How does an antibody grip a surface where acidic side chains lie among small hydrophobic patches and exposed backbone? Covering the patches displaces water, but nearby charges and polar groups then need new partners. This site on an AsnC family protein from Roseobacteraceae poses that problem. All structures and outcomes here come from a structural model and are plausible predictions, untested by experiment.

Target: MTCLFVQIQCRPGTTYKVADDIALREFHSELYSTSGNYDLLMKLYVPEGEDVGRYINDRLLDIDGIERTYTTQTFKAF

Starting antibody Fv: VH: EVQLVESGGGLVQPGGSLRLSCAASGYIPEYEKINWVRQAPGKGLEWVGWIFFRSGRATYAADFKRRFTFSLDTSKSTAYLQMNSLRAEDTAVYYCAKRGNQGDPSAESFGVWGQGTLVTVSS VL: DIQMTQSPSSLSASVGDRVTITCSASQDIYLELNWYQQKPGKAPKVLIYFANELLSGVPSRFSGSGSGTDFTLTISSLQPEDFATYYCQQKYDQSRTFGQGTKVEIK

The predicted pose of the binder on its target:
Amino acid sequence: MTCLFVQIQCRPGTTYKVADDIALREFHSELYSTSGNYDLLMKLYVPEGEDVGRYINDRLLDIDGIERTYTTQTFKAF
Amino acid sequence: EVQLVESGGGLVQPGGSLRLSCAASGYIPEYEKINWVRQAPGKGLEWVGWIFFRSGRATYAADFKRRFTFSLDTSKSTAYLQMNSLRAEDTAVYYCAKRGNQGDPSAESFGVWGQGTLVTVSS
Amino acid sequence: DIQMTQSPSSLSASVGDRVTITCSASQDIYLELNWYQQKPGKAPKVLIYFANELLSGVPSRFSGSGSGTDFTLTISSLQPEDFATYYCQQKYDQSRTFGQGTKVEIK
Repeated sequence: MTCLFVQIQCRPGTTYKVADDIALREFHSELYSTSGNYDLLMKLYVPEGEDVGRYINDRLLDIDGIERTYTTQTFKAF
Repeated sequence: EVQLVESGGGLVQPGGSLRLSCAASGYIPEYEKINWVRQAPGKGLEWVGWIFFRSGRATYAADFKRRFTFSLDTSKSTAYLQMNSLRAEDTAVYYCAKRGNQGDPSAESFGVWGQGTLVTVSS
Repeated sequence: DIQMTQSPSSLSASVGDRVTITCSASQDIYLELNWYQQKPGKAPKVLIYFANELLSGVPSRFSGSGSGTDFTLTISSLQPEDFATYYCQQKYDQSRTFGQGTKVEIK
């Protein structure tokens, strides 16, 4: 399993609805609202050998209110 | 810590109605689904659908859309399954279930189940 | 709804046997499959998630394999506590459909 963090920037006024849409899909491990340049932080796990880009896009593509995402793939936990 | 307890099962005649309850004990995170799963005697598991606790949005398996309705009482941390126009084939143990712990890679599986409540539809 | 078909529906086996159960999806579900074990009178419990990941505390004699539409649960050396019914479940879409189940019985 590969652990990923996805930062999500939402259109103004939509963060709450975007969070609802992600949460009900239940592919995330954790989901937080955040301060700064992004509005949400999502932690998730992707099976080894999966195309990470496709995996995330398939699960976020149709959510209204997402403006951009920034994905951080992790390698080793200490 | 988090527990699900079903209730409201019993004997009912064909064509009748029954409402099942799924009470959560402890804190249910606002952003979780409650799933309903049934199992007829000697038969397999059948996913009935889910309701999202925050919004009441629900999804039903195709065979149940017309006769079964989910609802919530958020003040009681309770989900309901209203069953109408019951048939003999609806005789089953009805479970509620939810995803496992946050932060766990296995969280997308049903990690928390109730004990089930028996519904018997018989003349 | 995505349909999940298990095979066989039942089997008889002896302690020590290698047991193989298959599950087929009506569409590509990649690795989005769980395996559950259920003993009589009890709620199901998770054995394997993401097709091949053992839940913590599950004995290593259990293994899962496959991707796409075809999946296999294997018990390498059957133990007395393994006589149960096994279910696959897809988690690819928002529904959570189960296979029909495979009952593993004592020969």

Binder residues carry H: or L: for the heavy or light chain, and target residues have no prefix. Numbering is sequential along each chain. Each mutant is built on and compared with the baseline, the best design so far.

What do H:K33L, H:R99N and H:P105Y do to the starting design?

Result: The modelled interface deteriorates sharply. In the baseline, H:Lys33 and H:Arg99 flank Glu26 and hydrogen-bond to the backbones of Leu24 and His28, respectively, while H:Pro105 rests on Tyr45. The mutant cannot be placed reliably, so its contacts are unknown.

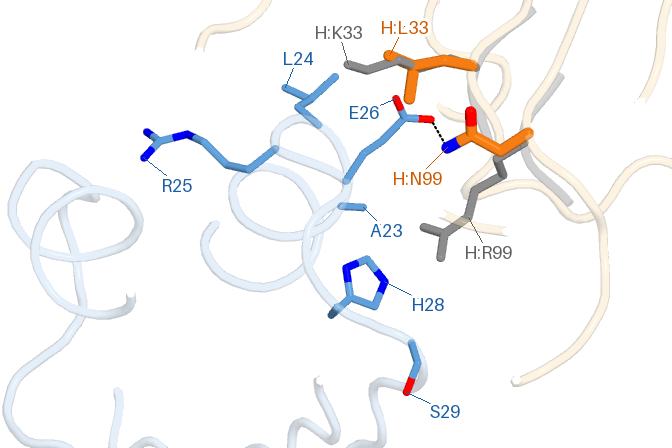
H:K33L and H:R99N near Leu24, Glu26 and His28, with old side chains gray, new ones orange and target residues blue. In every panel, a dashed line is a polar contact in that particular model; the text goes by what most predictions agree on, which may be fewer bonds.

How do H:R54K, H:G103T and H:E108I fare?

Result: The mutant is less likely to bind, by the model. H:Lys54 preserves the salt bridge to Asp20, but H:Thr103 loses glycine's backbone hydrogen bonds to Ser29, and H:Ile108 only grazes Glu26 and Phe27, where glutamate packs. A side chain at H:103 may hinder close approach to the target strand.

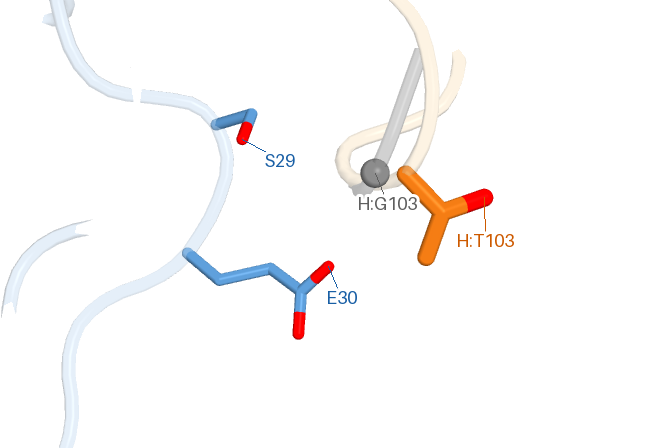
H:G103T beside Ser29 and Glu30.

What follows from H:P105V, L:L31E and L:F50M?

Result: The modelled interface deteriorates. H:Val105 still meets Tyr45, and L:Met50 still meets Pro47. However, L:Glu31 trades leucine's packing against Pro47 and Glu50 for a negative charge near Glu50, a plausible source of repulsion.

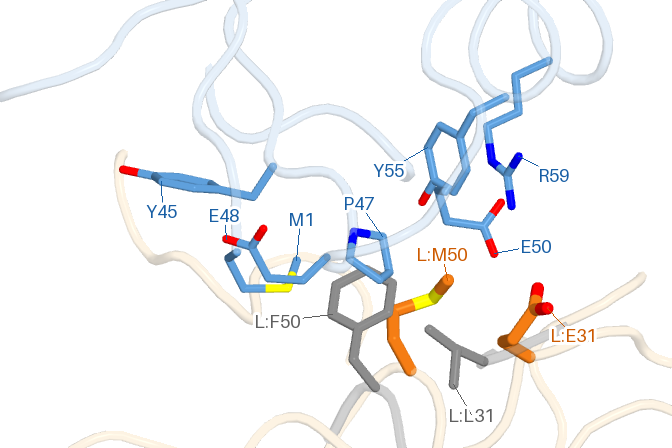
L:F50M and L:L31E around Pro47, Glu50 and Tyr55.

What about H:Y31Q, H:R99L and L:Y30N?

Result: By the model, binding becomes far less likely. No dependable pose emerges. The substitutions remove the H:Tyr31 ring from Asp20 and Ala23, the L:Tyr30 ring from Arg54, and the arginine that bonds to the His28 backbone.

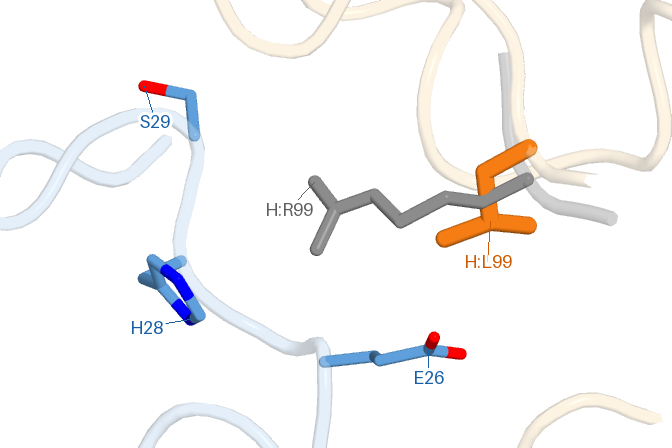
H:R99L beside Glu26, His28 and Ser29.

Where do H:W50Y, H:F52L and H:G103T lead?

Result: The modelled interface deteriorates. H:Tyr50 and H:Leu52 keep their predecessors' contact with Leu24. H:Thr103 lies against Glu30 and again lacks the bonds to Ser29, adding to the suspicion that this position needs glycine's small size or flexibility.

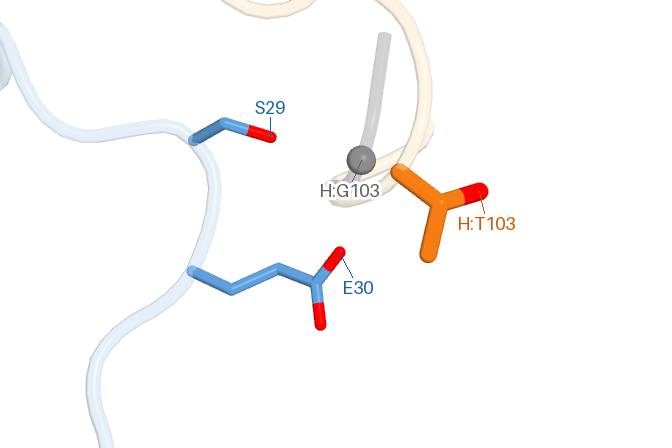
H:G103T with Ser29 and Glu30.

What happens with H:K33L, H:E108Q and L:E32D?

Result: The modelled interface is about as good as before, and the baseline stays. H:Leu33 gives up lysine's hydrogen bonds but packs against Leu24 and Glu26. H:Gln108 loses most of glutamate's contact, while L:Asp32 retains the salt bridge to Arg59. Lysine at H:33 thus appears dispensable.

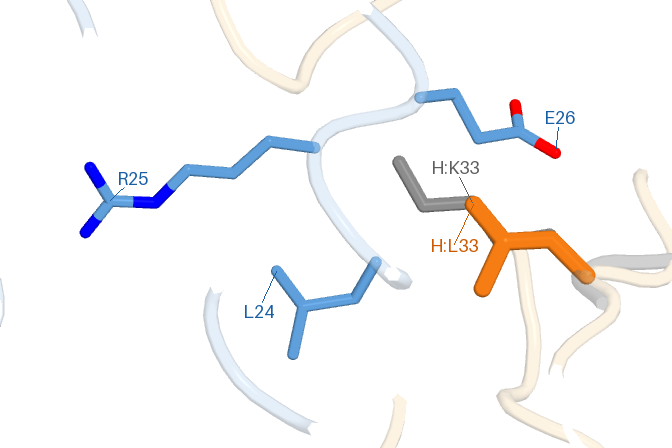
H:K33L near Leu24, Arg25 and Glu26.

How does the design respond to H:R54Y, H:G103L and L:F50D?

Result: It is much less likely to bind, by the model, and has no reliable placement. Tyrosine cannot reproduce the salt bridge to Asp20, leucine adds bulk by Ser29, and aspartate puts charge where phenylalanine covers Met1 and Pro47. Any of these could contribute.

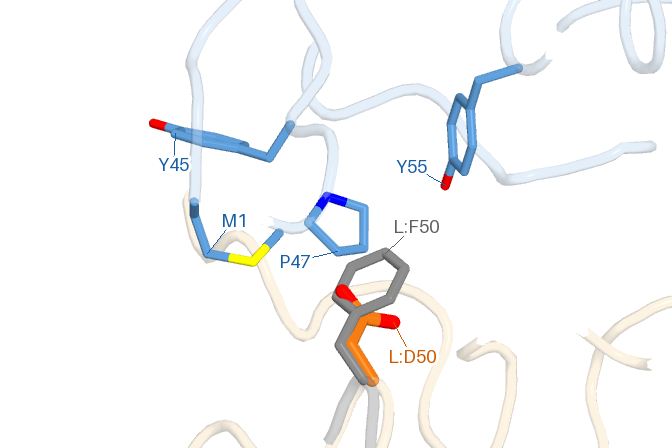
L:F50D near Met1, Pro47 and Tyr55, with the mutant laid onto the baseline pose.

What comes of H:F52Y, H:F53R and L:Y92R?

Result: The modelled interface improves, and this mutant becomes the baseline. H:Tyr52 keeps a ring on Ala23 and Leu24 and adds a hydrogen bond to Asp20, suiting a helix face that is partly oily and partly acidic. H:Lys33 also gains a salt bridge to Glu26. Neither residue at H:53 makes steady contact, and L:Arg92 brings a like charge near Arg59, which tyrosine only brushes. H:Tyr52 is the most readily explained contributor, but its effect is not isolated.

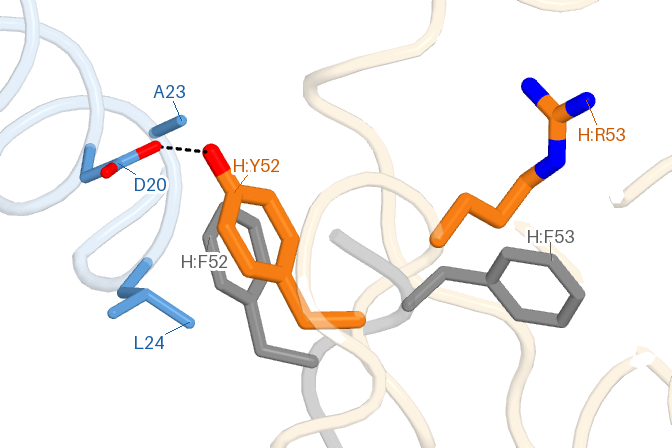
H:F52Y and H:F53R with Asp20, Ala23 and Leu24.

On this baseline, what do H:R57M, H:P105S and L:F50D do?

Result: The modelled interface deteriorates severely, leaving no trustworthy pose. The original residues cover Leu24, Tyr45, Met1 and Pro47. Serine and aspartate are probably poor partners for such largely nonpolar surfaces.

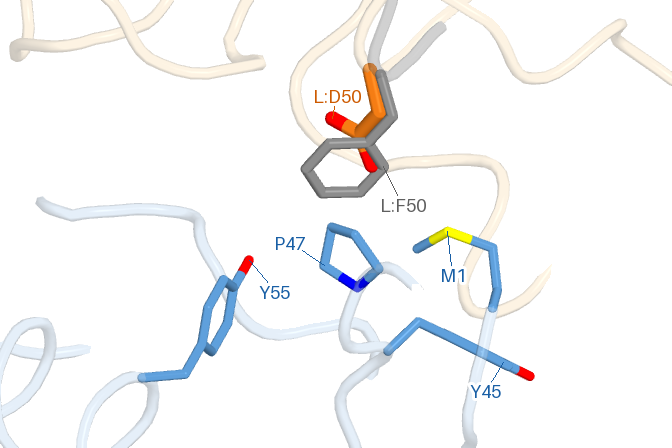
L:F50D by Met1, Tyr45 and Pro47, with the mutant superimposed on the baseline pose.

What is the effect of H:K33L, H:A107P and H:E108M?

Result: The mutant is more likely to bind, by the model, and all three substitutions are carried forward. H:Pro107 settles against His28 and Ser29, whereas alanine has no steady contact, and may also stiffen the loop. H:Leu33 still touches Glu26 without lysine's salt bridge, and H:Met108 only skims Phe27 and Glu26. Removing glutamate near Glu26 might offset losing lysine. Elsewhere, L:Tyr30 gains a hydrogen bond to Glu50 and packing against Tyr55.

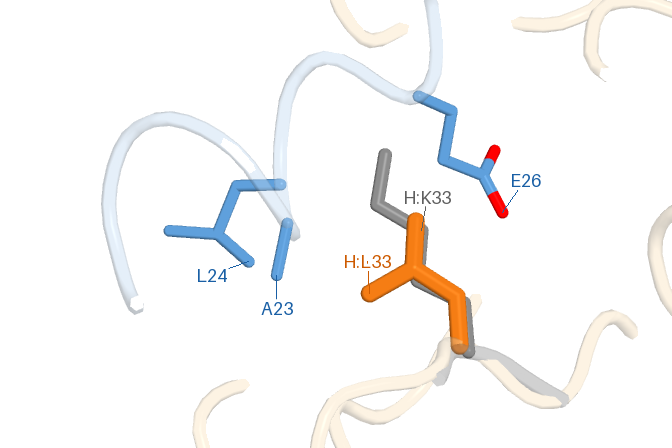
H:K33L beside Ala23, Leu24 and Glu26.

How do H:Y31D, H:R99L and L:E53S compare?

Result: The modelled interface deteriorates greatly. H:Asp31 bonds to His28 but abandons tyrosine's packing on Ala19, Asp20 and Ala23. H:Leu99 keeps contact with Glu26 but loses the hydrogen bonds to His28, and the shorter L:Ser53 scarcely reaches Met1.

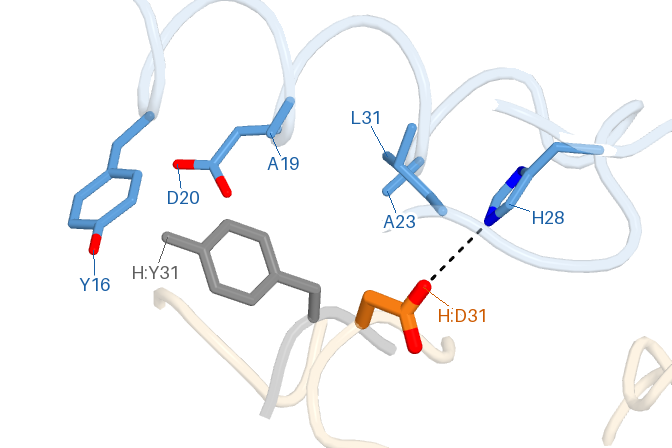
H:Y31D among Ala19, Asp20, Ala23 and His28.

What if the substitutions are H:Y52V, L:F50L and L:R92H?

Result: Binding is less likely, by the model. H:Val52 loses the hydrogen bond to Asp20 and most of the helix packing, and the neighboring H:Arg54 salt bridge disappears. L:Leu50 meets Met1 instead of Pro47 and Tyr55. Removing the like charge near Arg59 through L:His92 apparently does not compensate.

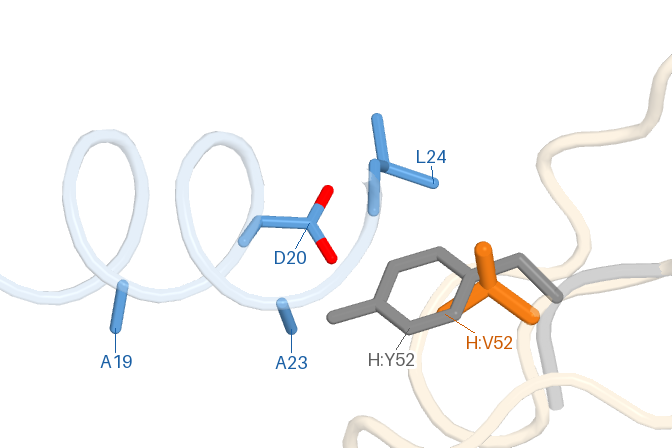
H:Y52V facing Asp20, Ala23 and Leu24.

What do H:W50T, H:P105T and L:Y49P bring?

Result: The modelled interface deteriorates. H:Thr50 does not reach Leu24 as tryptophan does, and H:Thr105 only brushes Tyr45. L:Pro49 loses a faint contact with Met1 and might also strain the framework.

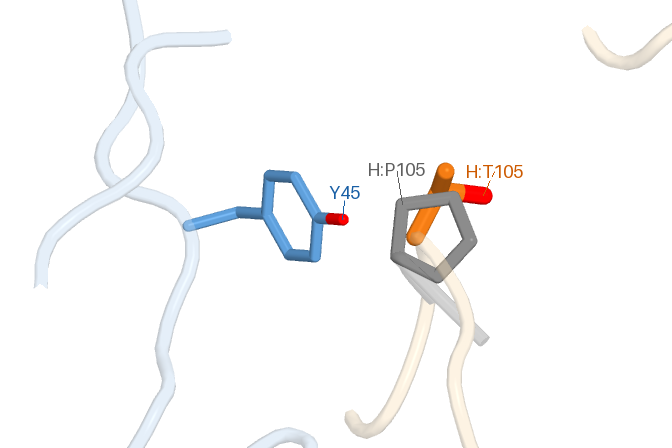
H:P105T next to Tyr45.

How does a mutant with H:R54W, H:Q102S and H:G103M behave?

Result: It is less likely to bind, by the model. H:Trp54 forfeits the salt bridge to Asp20, H:Ser102 loses glutamine's light touch on Ser29 and Glu30, and H:Met103 lacks the backbone bond to Ser29. The larger side chains supply little packing in return.

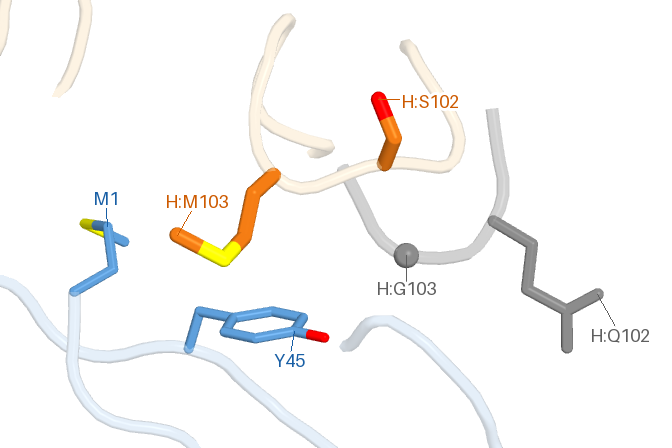
H:G103M and H:Q102S with Met1 and Tyr45, the baseline binder laid onto the mutant pose.

What changes with H:R99S, L:L31Y and L:R96K?

Result: The modelled interface deteriorates markedly. H:Ser99 loses arginine's hold on His28 and hardly meets Glu26, while L:Tyr31 gives up leucine's packing on Pro47. L:Lys96 preserves the salt bridge to Glu26, so suspicion falls mainly on the other two.

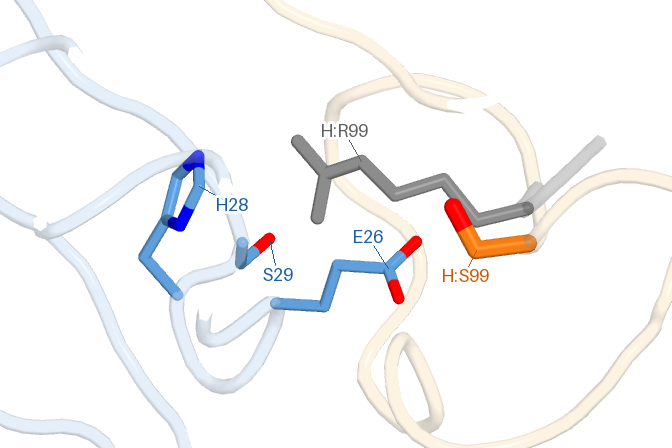
H:R99S near Glu26, His28 and Ser29.

And with H:R99H, H:Q102N and H:G103R?

Result: By the model, this mutant is far less likely to bind. H:His99 hydrogen-bonds to Glu26 but not to His28, suggesting that polarity cannot replace arginine's reach. H:Asn102 and H:Arg103 make no steady contact, and the backbone bonds from H:103 and H:Asp104 to Ser29 vanish.

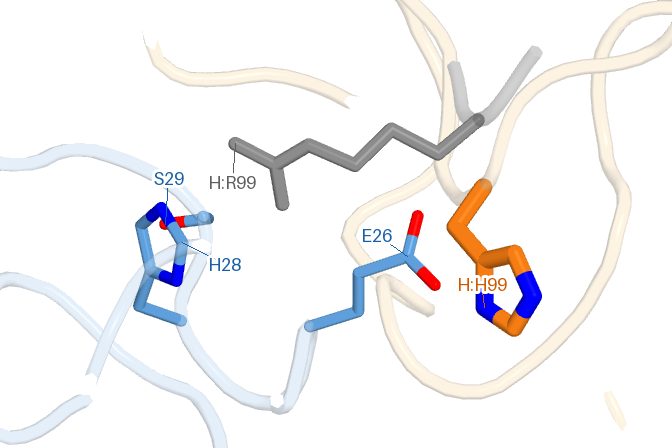
H:R99H with Glu26, His28 and Ser29.

Where do H:Y31F, H:Q102L and H:P107Y leave the design?

Result: It is about equally likely to bind, by the model, so the baseline stands. H:Phe31 stays on the helix, and H:Tyr107 extends proline's packing while bonding to the backbones of Phe27 and Tyr45. The H:Leu102 backbone bonds to Ser29, but H:Gly103 and H:Asp104 stop doing so. Gains and losses may cancel.

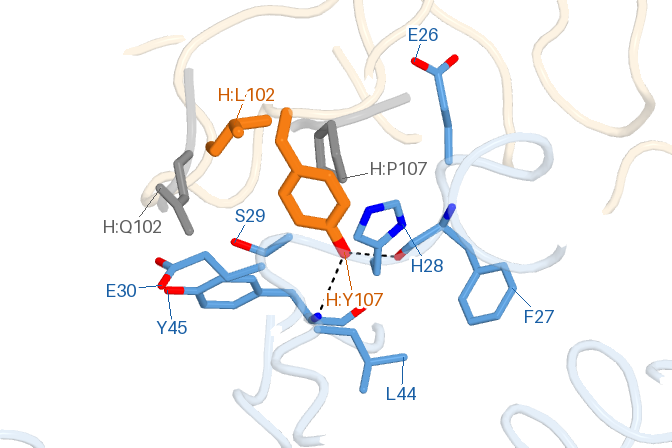
H:P107Y and H:Q102L around Phe27, His28, Ser29 and Tyr45.

What happens with H:L33R, H:R57V and H:D104N?

Result: The modelled interface deteriorates. H:Arg33 adds a salt bridge to Glu26 and a bond to the Leu24 backbone. Yet H:Val57 loses arginine's contact with Leu24, and H:Asn104 loses the backbone bond to Ser29, which may outweigh the additions.

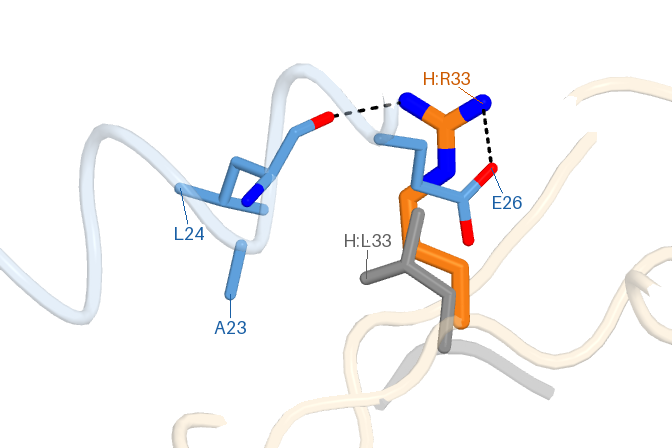
H:L33R beside Ala23, Leu24 and Glu26.

The best design overall carries H:K33L, H:F52Y, H:F53R, H:A107P, H:E108M and L:Y92R. Its interface is confidently predicted, and it is more likely to bind than the start, by the model.

Final design: VH: EVQLVESGGGLVQPGGSLRLSCAASGYIPEYELINWVRQAPGKGLEWVGWIYRRSGRATYAADFKRRFTFSLDTSKSTAYLQMNSLRAEDTAVYYCAKRGNQGDPSPMSFGVWGQGTLVTVSS VL: DIQMTQSPSSLSASVGDRVTITCSASQDIYLELNWYQQKPGKAPKVLIYFANELLSGVPSRFSGSGSGTDFTLTISSLQPEDFATYYCQQKRDQSRTFGQGTKVEIK

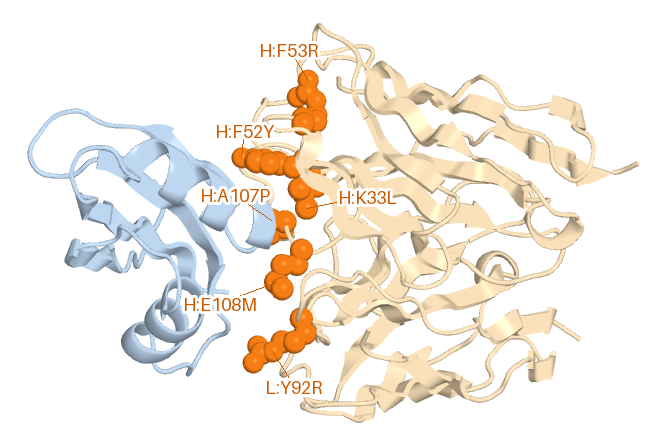
The final complex, with the target pale blue, the binder pale orange and side chains that differ from the start as orange spheres.

What does this target want from a binder? Because substitutions come in groups, each preference is an inference. Most consistently, the predictions favor arginine at H:99, long enough to lie along Glu26 and hydrogen-bond to His28. They also favor H:Gly103 and H:Asp104 offering backbone to Ser29, H:Pro105 against Tyr45, and proline or tyrosine at H:107 against His28 and Ser29.

On the helix bearing Asp20 and Leu24, they favor aromatic rings at H:31, H:50 and H:52, with H:Tyr52 and H:Arg54 supplying polar partners for Asp20. Leucine suffices at H:33, while L:Lys91 and L:Arg96 pair with Glu26. Around Pro47 and Tyr55, they favor nonpolar L:Leu31 and L:Phe50, with L:Tyr30 bonding to Glu50 and an acid at L:32 facing Arg59.

The predictions argue against replacing H:Arg99, adding bulk at H:103, shrinking the rings on the helix, or placing acids at L:31 and L:50. An extra salt bridge does not appear to justify sacrificing existing packing and backbone hydrogen bonds.